Substitutions in a minibinder against a Pseudoalteromonas GRAM domain-containing protein

The starting design was a helical minibinder of 94 residues, set against a GRAM domain-containing protein from Pseudoalteromonas.

Target sequence: MQEQIILSSSAINQVGAAKCDGTLSITTQHLEFKPLNTQLSLGSIKLDRNEIESAEPCIGTGGGIIPISADAIKITLKNKKQYEFILTNKEVWLQQLNN

Starting design: HRVLEKVIEELEEAYERYGGNKRRFFLRARQVVENGIEEETDPEVIEWLENLYEDVQAYLLLIRIGLDNFSVEKTLNHMKEAIEKFIRKLRAQQ

Modelled complex:
């Protein structure tokens, strides 16, 4: 049975100050981040939705000198690993991830 | 604190010239901060400017993915206030 894409948009994966832009997609079975350019950037992420414990709002981060005016989500897995994504329409993403 | 004062001046000039174009303003701001890093010799100031550089890079990424509803003027004012605060900190250490 082919997976159906439920939501897809441009996003930035953030690990502290490190940033990688790409596409975040959620399907019936997976949450997937595909980097726009894999050279010298954070890698692809593919998570089974069953591994996701929760998602909550957070903020964009940078070097810490000035505030970054960007909304993000923080996804916590059952094994306590966390992923952060800056994206548009965070409320839609949170509804999908927390249902 | 000649390099930091020059950075403020050049950021203000960037806003005067490019304030109506977010991408152009932040590209110029990145160059201004990078030039300051290259001119500065104090490691504490260099590290601080490198952190500011990362904030400017974050704003450029926001612009690239279309998350550009922030104010150029407000962001400029945050940068100026942060630099001015840092200058005061450095002066107090003497």
């Amino acid at each position: 049975m082919q997976e159906q894409i439920i939501l897809s948009s441009s996003a930035i994966n953030q690990v502290g100050a490190a940033k990688c832009d790409g596409t975040l997609s959620i399907t019936t079975q997976h949450l997937e981040f595909k980097p726009l350019n894999t050279q010298l950037s954070l890698g692809s992420i593919k998570l089974d939705r069953n591994e996701i414990e929760s998602a909550e709002p957070c903020i964009g981060t940078g070097g810490g000198i000035i505030p970054i005016s960007a909304d993000a989500i923080k996804i916590t897995l059952k094994n306590k690993k966390q992923y952060e994504f800056i994206l548009t329409n965070k409320e839609v993403w949170l509804q999908q991830l927390n249902n | 604190h000649r390099v930091l004062e020059k950075v403020i001046e050049e950021l203000e000039e960037a806003y005067e010239r490019y304030g109506g174009n977010k991408r152009r303003f932040f590209l110029r701001a990145r160059q201004v901060v990078e030039n300051g890093i290259e001119e500065e010799t104090d490691p504490e100031v260099i590290e601080w400017l490198e952190n500011l550089y990362e904030d400017v890079q974050a704003y450029l990424l926001l612009i690239r993915i279309g998350l550009d509803n922030f104010s150029v003027e407000k962001t400029l004012n945050h940068m100026k206030e942060a630099i001015e605060k840092f200058i005061r900190k450095l002066r107090a250490q003497q």

Binder helix 3 supplied most of the interface. Its Asp55 hydrogen-bonded to the backbone of the target loop from Gly63 to Ile66, while Trp48, Asn51 and Leu52 gathered around target Ile65. Further along the helix, Arg64 formed a salt bridge with target Asp21, and from helix 4, His78 and Met79 reached target Ile66. Both chains have an Ile65.

All structures and binding changes here were computed, not measured, and reflect how a predictive model rated each variant's interface. Each variant was made from, and compared with, the best design so far, called the template.

Variant 1. E54A replaced a glutamate that grazed target Ala17 and Gly63, and D55N replaced the aspartate bonded to the target loop. Computed binding fell sharply, and the model could not place the binder with confidence. Backbone amides favor a charged acceptor, so neutralizing Asp55 was the likelier cause, though the substitutions were not separated.

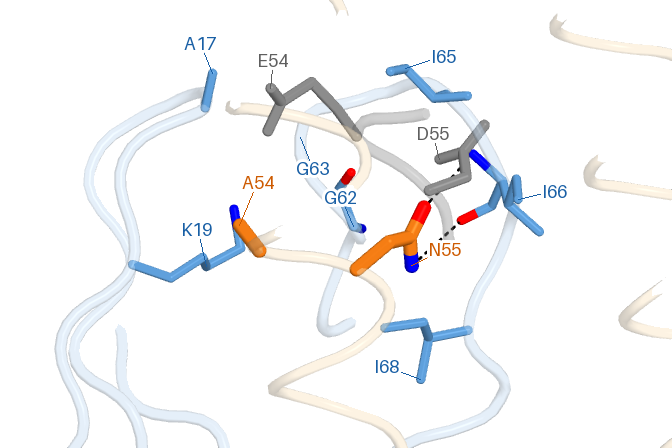
D55N and E54A, with old side chains in gray, new ones in orange and target residues, including Ala17, Gly63 and Ile66, in blue. Here and below, any dashes link polar atoms that lie close in one sampled model; some don't hold up in repeat predictions, and the text doesn't count them.

Variant 2. A58L enlarged an alanine resting on target Ile68, and T75I replaced a threonine that brushed target Ile66. The pair was predicted to bind better and became the template. Leu58 reached target Thr61 as well as Ile68, while Ile75 stayed marginal. Binder Leu61 gained target Ile12, and binder Tyr59 lost its hydrogen bonds to target Ser69. Fuller nonpolar packing may have outweighed that loss.

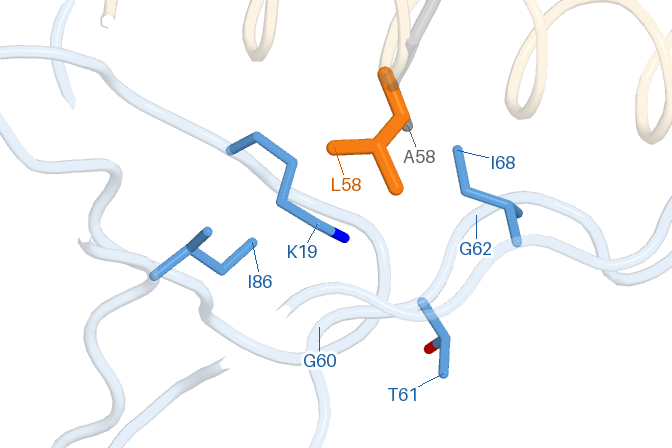
A58L beside target Lys19, Thr61, Ile68 and Ile86.

Variant 3. E54K reversed a charge at the fringe of target Ala17, Gly62 and Gly63, and D55E lengthened the loop-binding acid. The variant underperformed badly in silico. Glu55 kept the backbone hydrogen bonds but left target Ile68, and Lys54 found no stable partner. The longer acid may have fitted poorly, although the charge reversal could also have contributed.

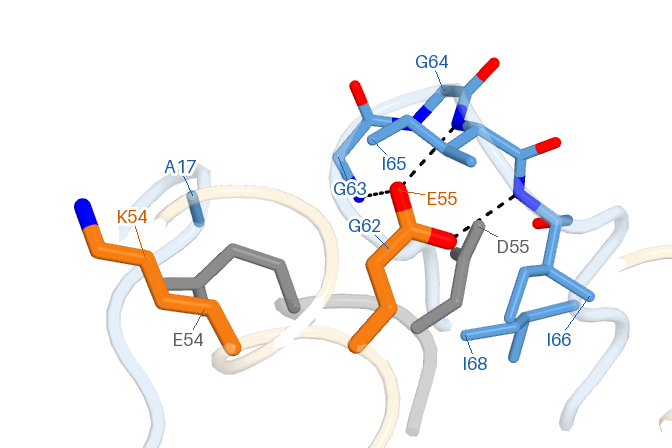
D55E and E54K along the target loop from Gly62 to Ile66.

Variant 4. L61Y replaced a leucine lying against target Ile12 and Lys19, and A82K an alanine just within reach of target Ile65 and Ile66. The pair was predicted to be highly damaging. Tyr61 held Lys19 but not Ile12, Lys82 leaned on target Ile65, and binder Ile65 lost target Ser10. The ring may have been too bulky for the target's strands, or the lysine ill suited to its nonpolar neighbor.

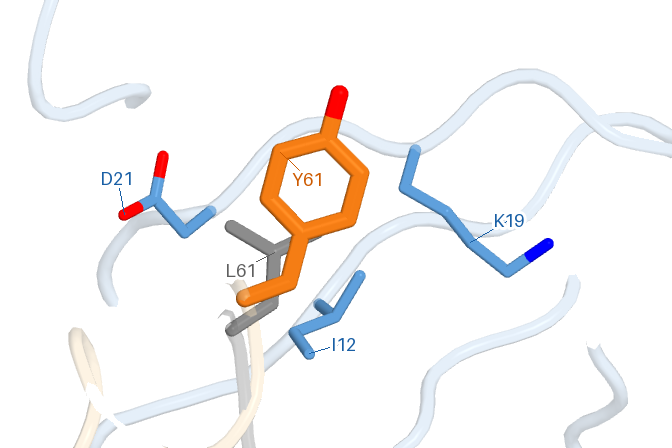
L61Y facing target Ile12, Lys19 and Asp21.

Variant 5. D55W put a large aromatic in place of the loop-binding aspartate, and L62V shortened a leucine touching target Ala70. Predicted binding was far worse, and no reliable arrangement of the complex emerged. Tryptophan cannot accept hydrogen bonds as a carboxylate does, which probably mattered.

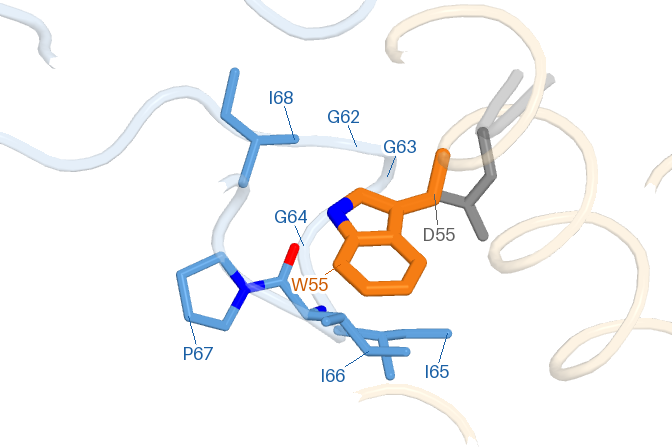
D55W with the target loop from Gly62 to Ile68.

Variant 6. D55V and L62W changed the same residues, with the smaller replacement now at the target loop and the larger at target Ala70. Computed binding again dropped steeply, leaving the binder's placement uncertain. Since valine is compact, bulk at position 55 seemed a weaker explanation than the missing carboxylate, though Trp62 could have added to the loss.

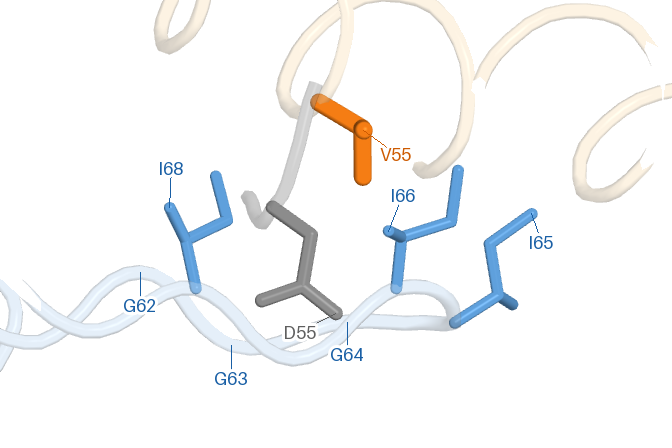
D55V near target Gly63, Gly64, Ile65 and Ile66.

Variant 7. L52S replaced a leucine on target Ile65, and L58M a leucine on target Thr61 and Ile68. This variant was predicted to bind much worse. Ser52 still touched target Ile65, Met58 traded Thr61 for target Lys19 and Ile86, and binder His78 lost target Ile66. A small polar serine probably covered the isoleucine poorly, but methionine's share of the effect was unknown.

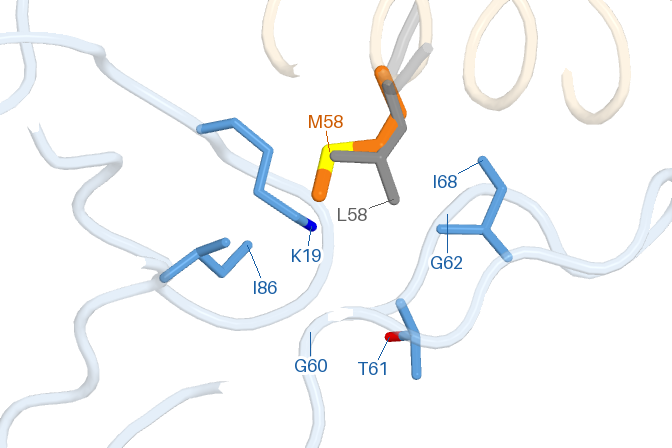
L58M among target Lys19, Thr61, Ile68 and Ile86.

Variant 8. Y59W replaced a tyrosine that lay on target Ile66 and Ile68 and hydrogen-bonded to the backbone of Pro67. H78F replaced a histidine against target Ile66 and Pro67. Computed binding went down. Both new rings kept the nonpolar contacts, but the hydrogen bond disappeared, suggesting that a polar group was useful at this edge of the loop.

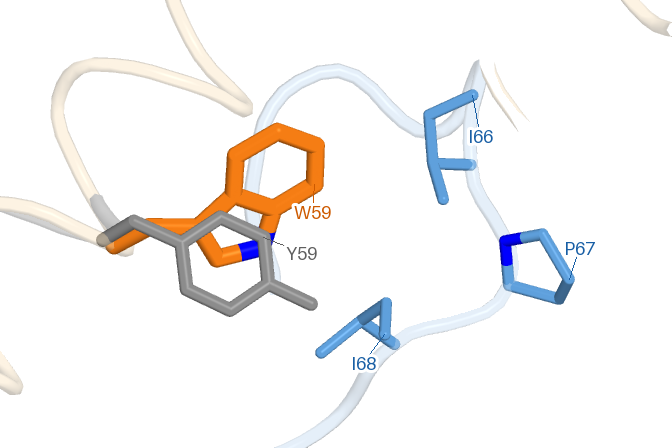
Y59W beside target Ile66, Pro67 and Ile68.

Variant 9. W48F shrank the aromatic on target Ile65, and H78Q replaced the histidine on target Ile66 and Pro67. The variant outperformed the template in silico, and both substitutions were carried forward. Phe48 and Gln78 kept the same partners, and binder Leu67 lost target Leu87. These contacts did not explain the gain.

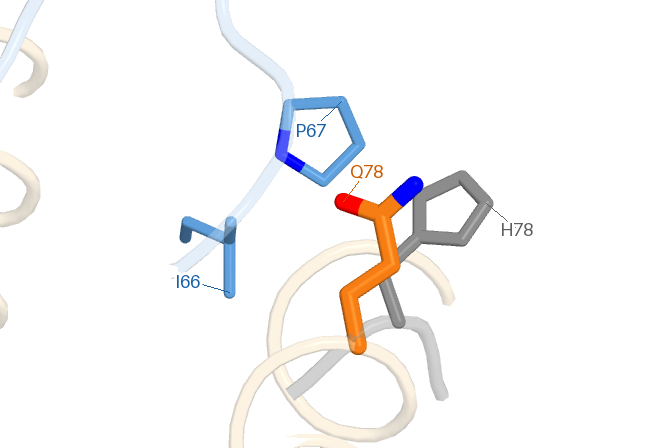
H78Q next to target Ile66 and Pro67.

Variant 10. D55L exchanged the loop-binding aspartate for a nonpolar residue of similar shape, and L67G removed a side chain resting on target Thr88. A large loss of binding was predicted. Leu55 touched target Ile66 and Ile68 but made no backbone hydrogen bonds, and Gly67 only skimmed Thr88. Binder Gln78 and Met79 also lost loop contacts. Packing alone apparently could not replace the aspartate's bonds.

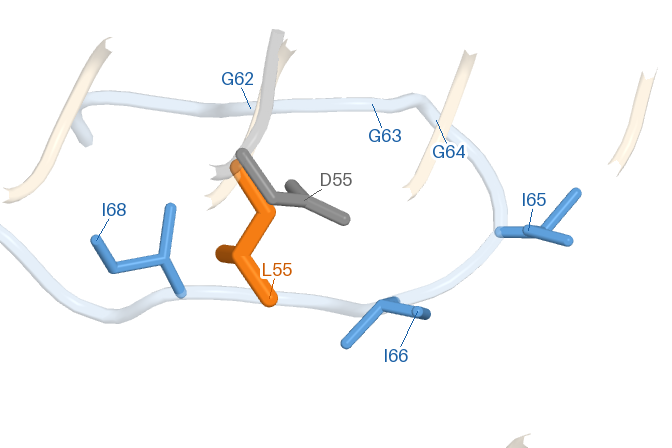
D55L near target Gly63, Ile66 and Ile68.

Variant 11. F48Y and L52Q added polar groups to residues that both lay against target Ile65. Together they were predicted to be severely damaging. Both still reached that isoleucine, while binder Gln78 lost target Pro67. Burying a hydroxyl and an amide against a hydrocarbon side chain was a plausible cost.

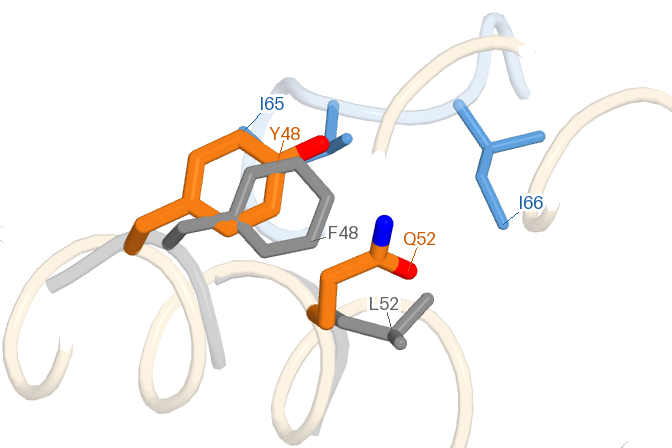
L52Q and F48Y by target Ile65 and Ile66.

Variant 12. N51K replaced an asparagine on target Gly63 and Ile65, and L61I a leucine that now spanned target Ile12, Lys19 and Asp21. The variant fell far short of the template in silico. Lys51 kept the asparagine's partners, but Ile61 lost Lys19 and binder Ile65 lost target Ile86. Either the altered branching or the new charge beside the loop could have been responsible.

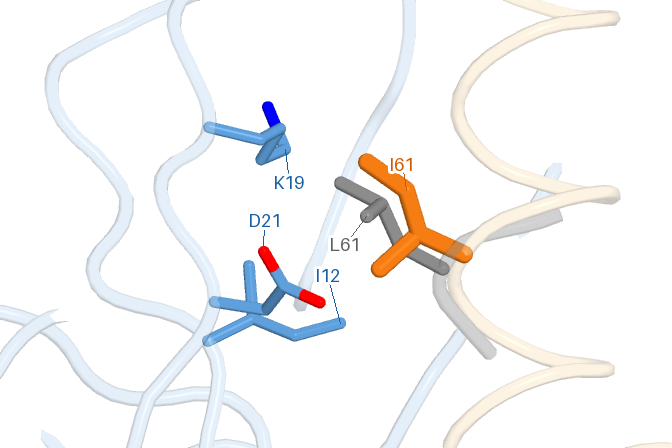
L61I opposite target Ile12, Lys19 and Asp21.

Variant 13. L52I changed the leucine on target Ile65, and L61H the leucine across target Ile12, Lys19 and Asp21. Computed binding went down steeply. Ile52 kept its partner, and His61 retained Ile12 and Lys19 while hydrogen-bonding to Asp21. However, binder Asp55, Leu58 and Ile65 lost target Ile68, Lys19 and Ile86, respectively. The new bond seemingly did not make up for the disturbed packing along the helix.

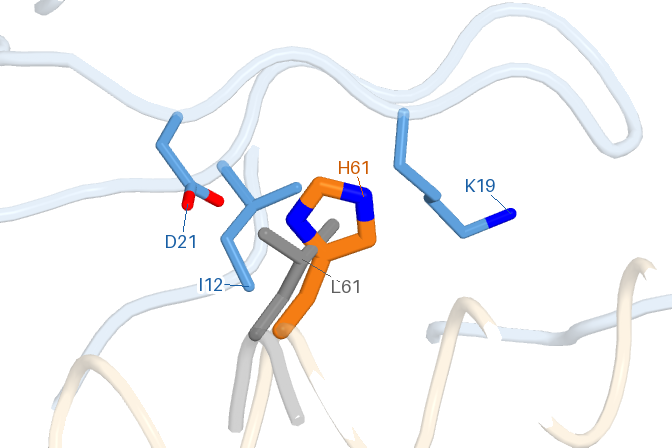
L61H with target Ile12, Lys19 and Asp21.

Variant 14. L58A cut back the leucine on target Lys19, Thr61 and Ile68, and I75K replaced an isoleucine in faint contact with target Ile66. The pair was predicted to bind worse. Ala58 kept only Lys19, while Lys75 hydrogen-bonded to target Ser69 and binder Tyr59 regained bonds to target Pro67 and Ser69. As in variant 2, nonpolar packing appeared to be worth more than these bonds, though positions 58 and 75 again changed together.

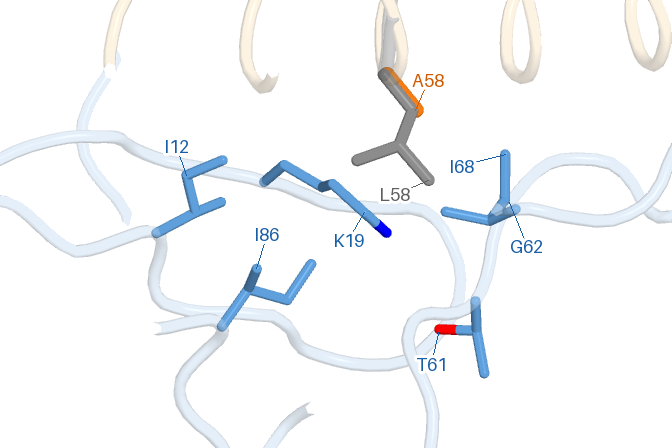
L58A amid target Lys19, Thr61 and Ile68.

Variant 15. L67A, made alone, shortened the binder loop leucine that rested on target Thr88. It was predicted to be advantageous and entered the template. Ala67 had only a glancing contact with Thr88, so the contacts offered no clear reason. A smaller residue may have let the binder loop settle more easily.

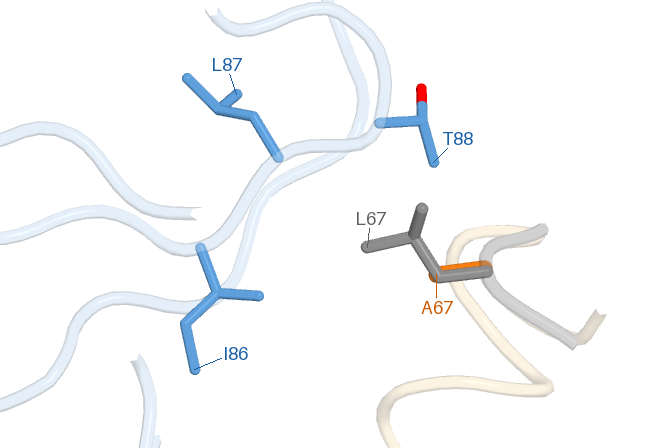
L67A near target Ile86, Leu87 and Thr88.

Variant 16. L27E in helix 2 and V56I in helix 3 changed residues with no lasting contact with the target. They were predicted to be tolerated, with computed binding essentially unchanged, and were not kept. Neither new residue engaged the target, which probably explained the indifference.

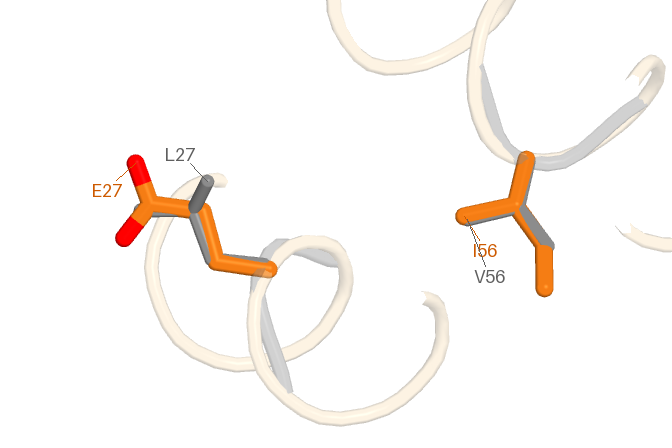
L27E and V56I, with no target residue near enough to be drawn.

The best design was variant 15, which carried W48F, A58L, L67A, T75I and H78Q and was predicted to bind far better than the starting design, with a confidently modelled interface.

Final design: HRVLEKVIEELEEAYERYGGNKRRFFLRARQVVENGIEEETDPEVIEFLENLYEDVQLYLLLIRIGADNFSVEKILNQMKEAIEKFIRKLRAQQ

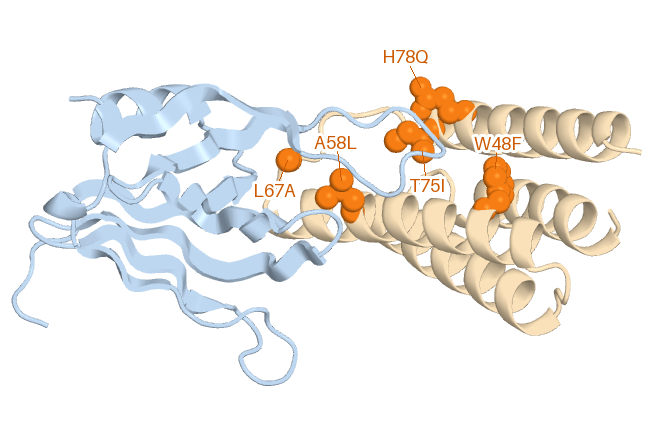
The final complex, with the target in pale blue, the binder in pale orange and side chains that differ from the start as orange spheres.

The predictions favored, above all, an aspartate at binder position 55, bonded to the target backbone from Gly63 to Ile66. Every variant that replaced it, even with glutamate, fared far worse, although each carried a second substitution. Around it they favored nonpolar cover for the loop's isoleucines: binder Phe48 and Leu52 on target Ile65, Leu58 and Tyr59 on target Ile68, and Met79 on target Ile66, flanked by the neutral polar Asn51 and Gln78. On the target's strands, the preferred design placed Leu61 across Ile12, Lys19 and Asp21. Binder Arg64 paired with target Asp21, and binder Ile65 covered target Ser10 to Ile12 and Ile86, but these two, like Met79, were never varied. Alanine at binder position 67 was the only gain traced to a single substitution.

With the caution due to paired substitutions, the predictions argued against polar or beta-branched replacements for binder Leu52, rings or altered branching at position 61, and shrinking Leu58. They also disfavored giving up close packing for extra hydrogen bonds to target Asp21 or Ser69.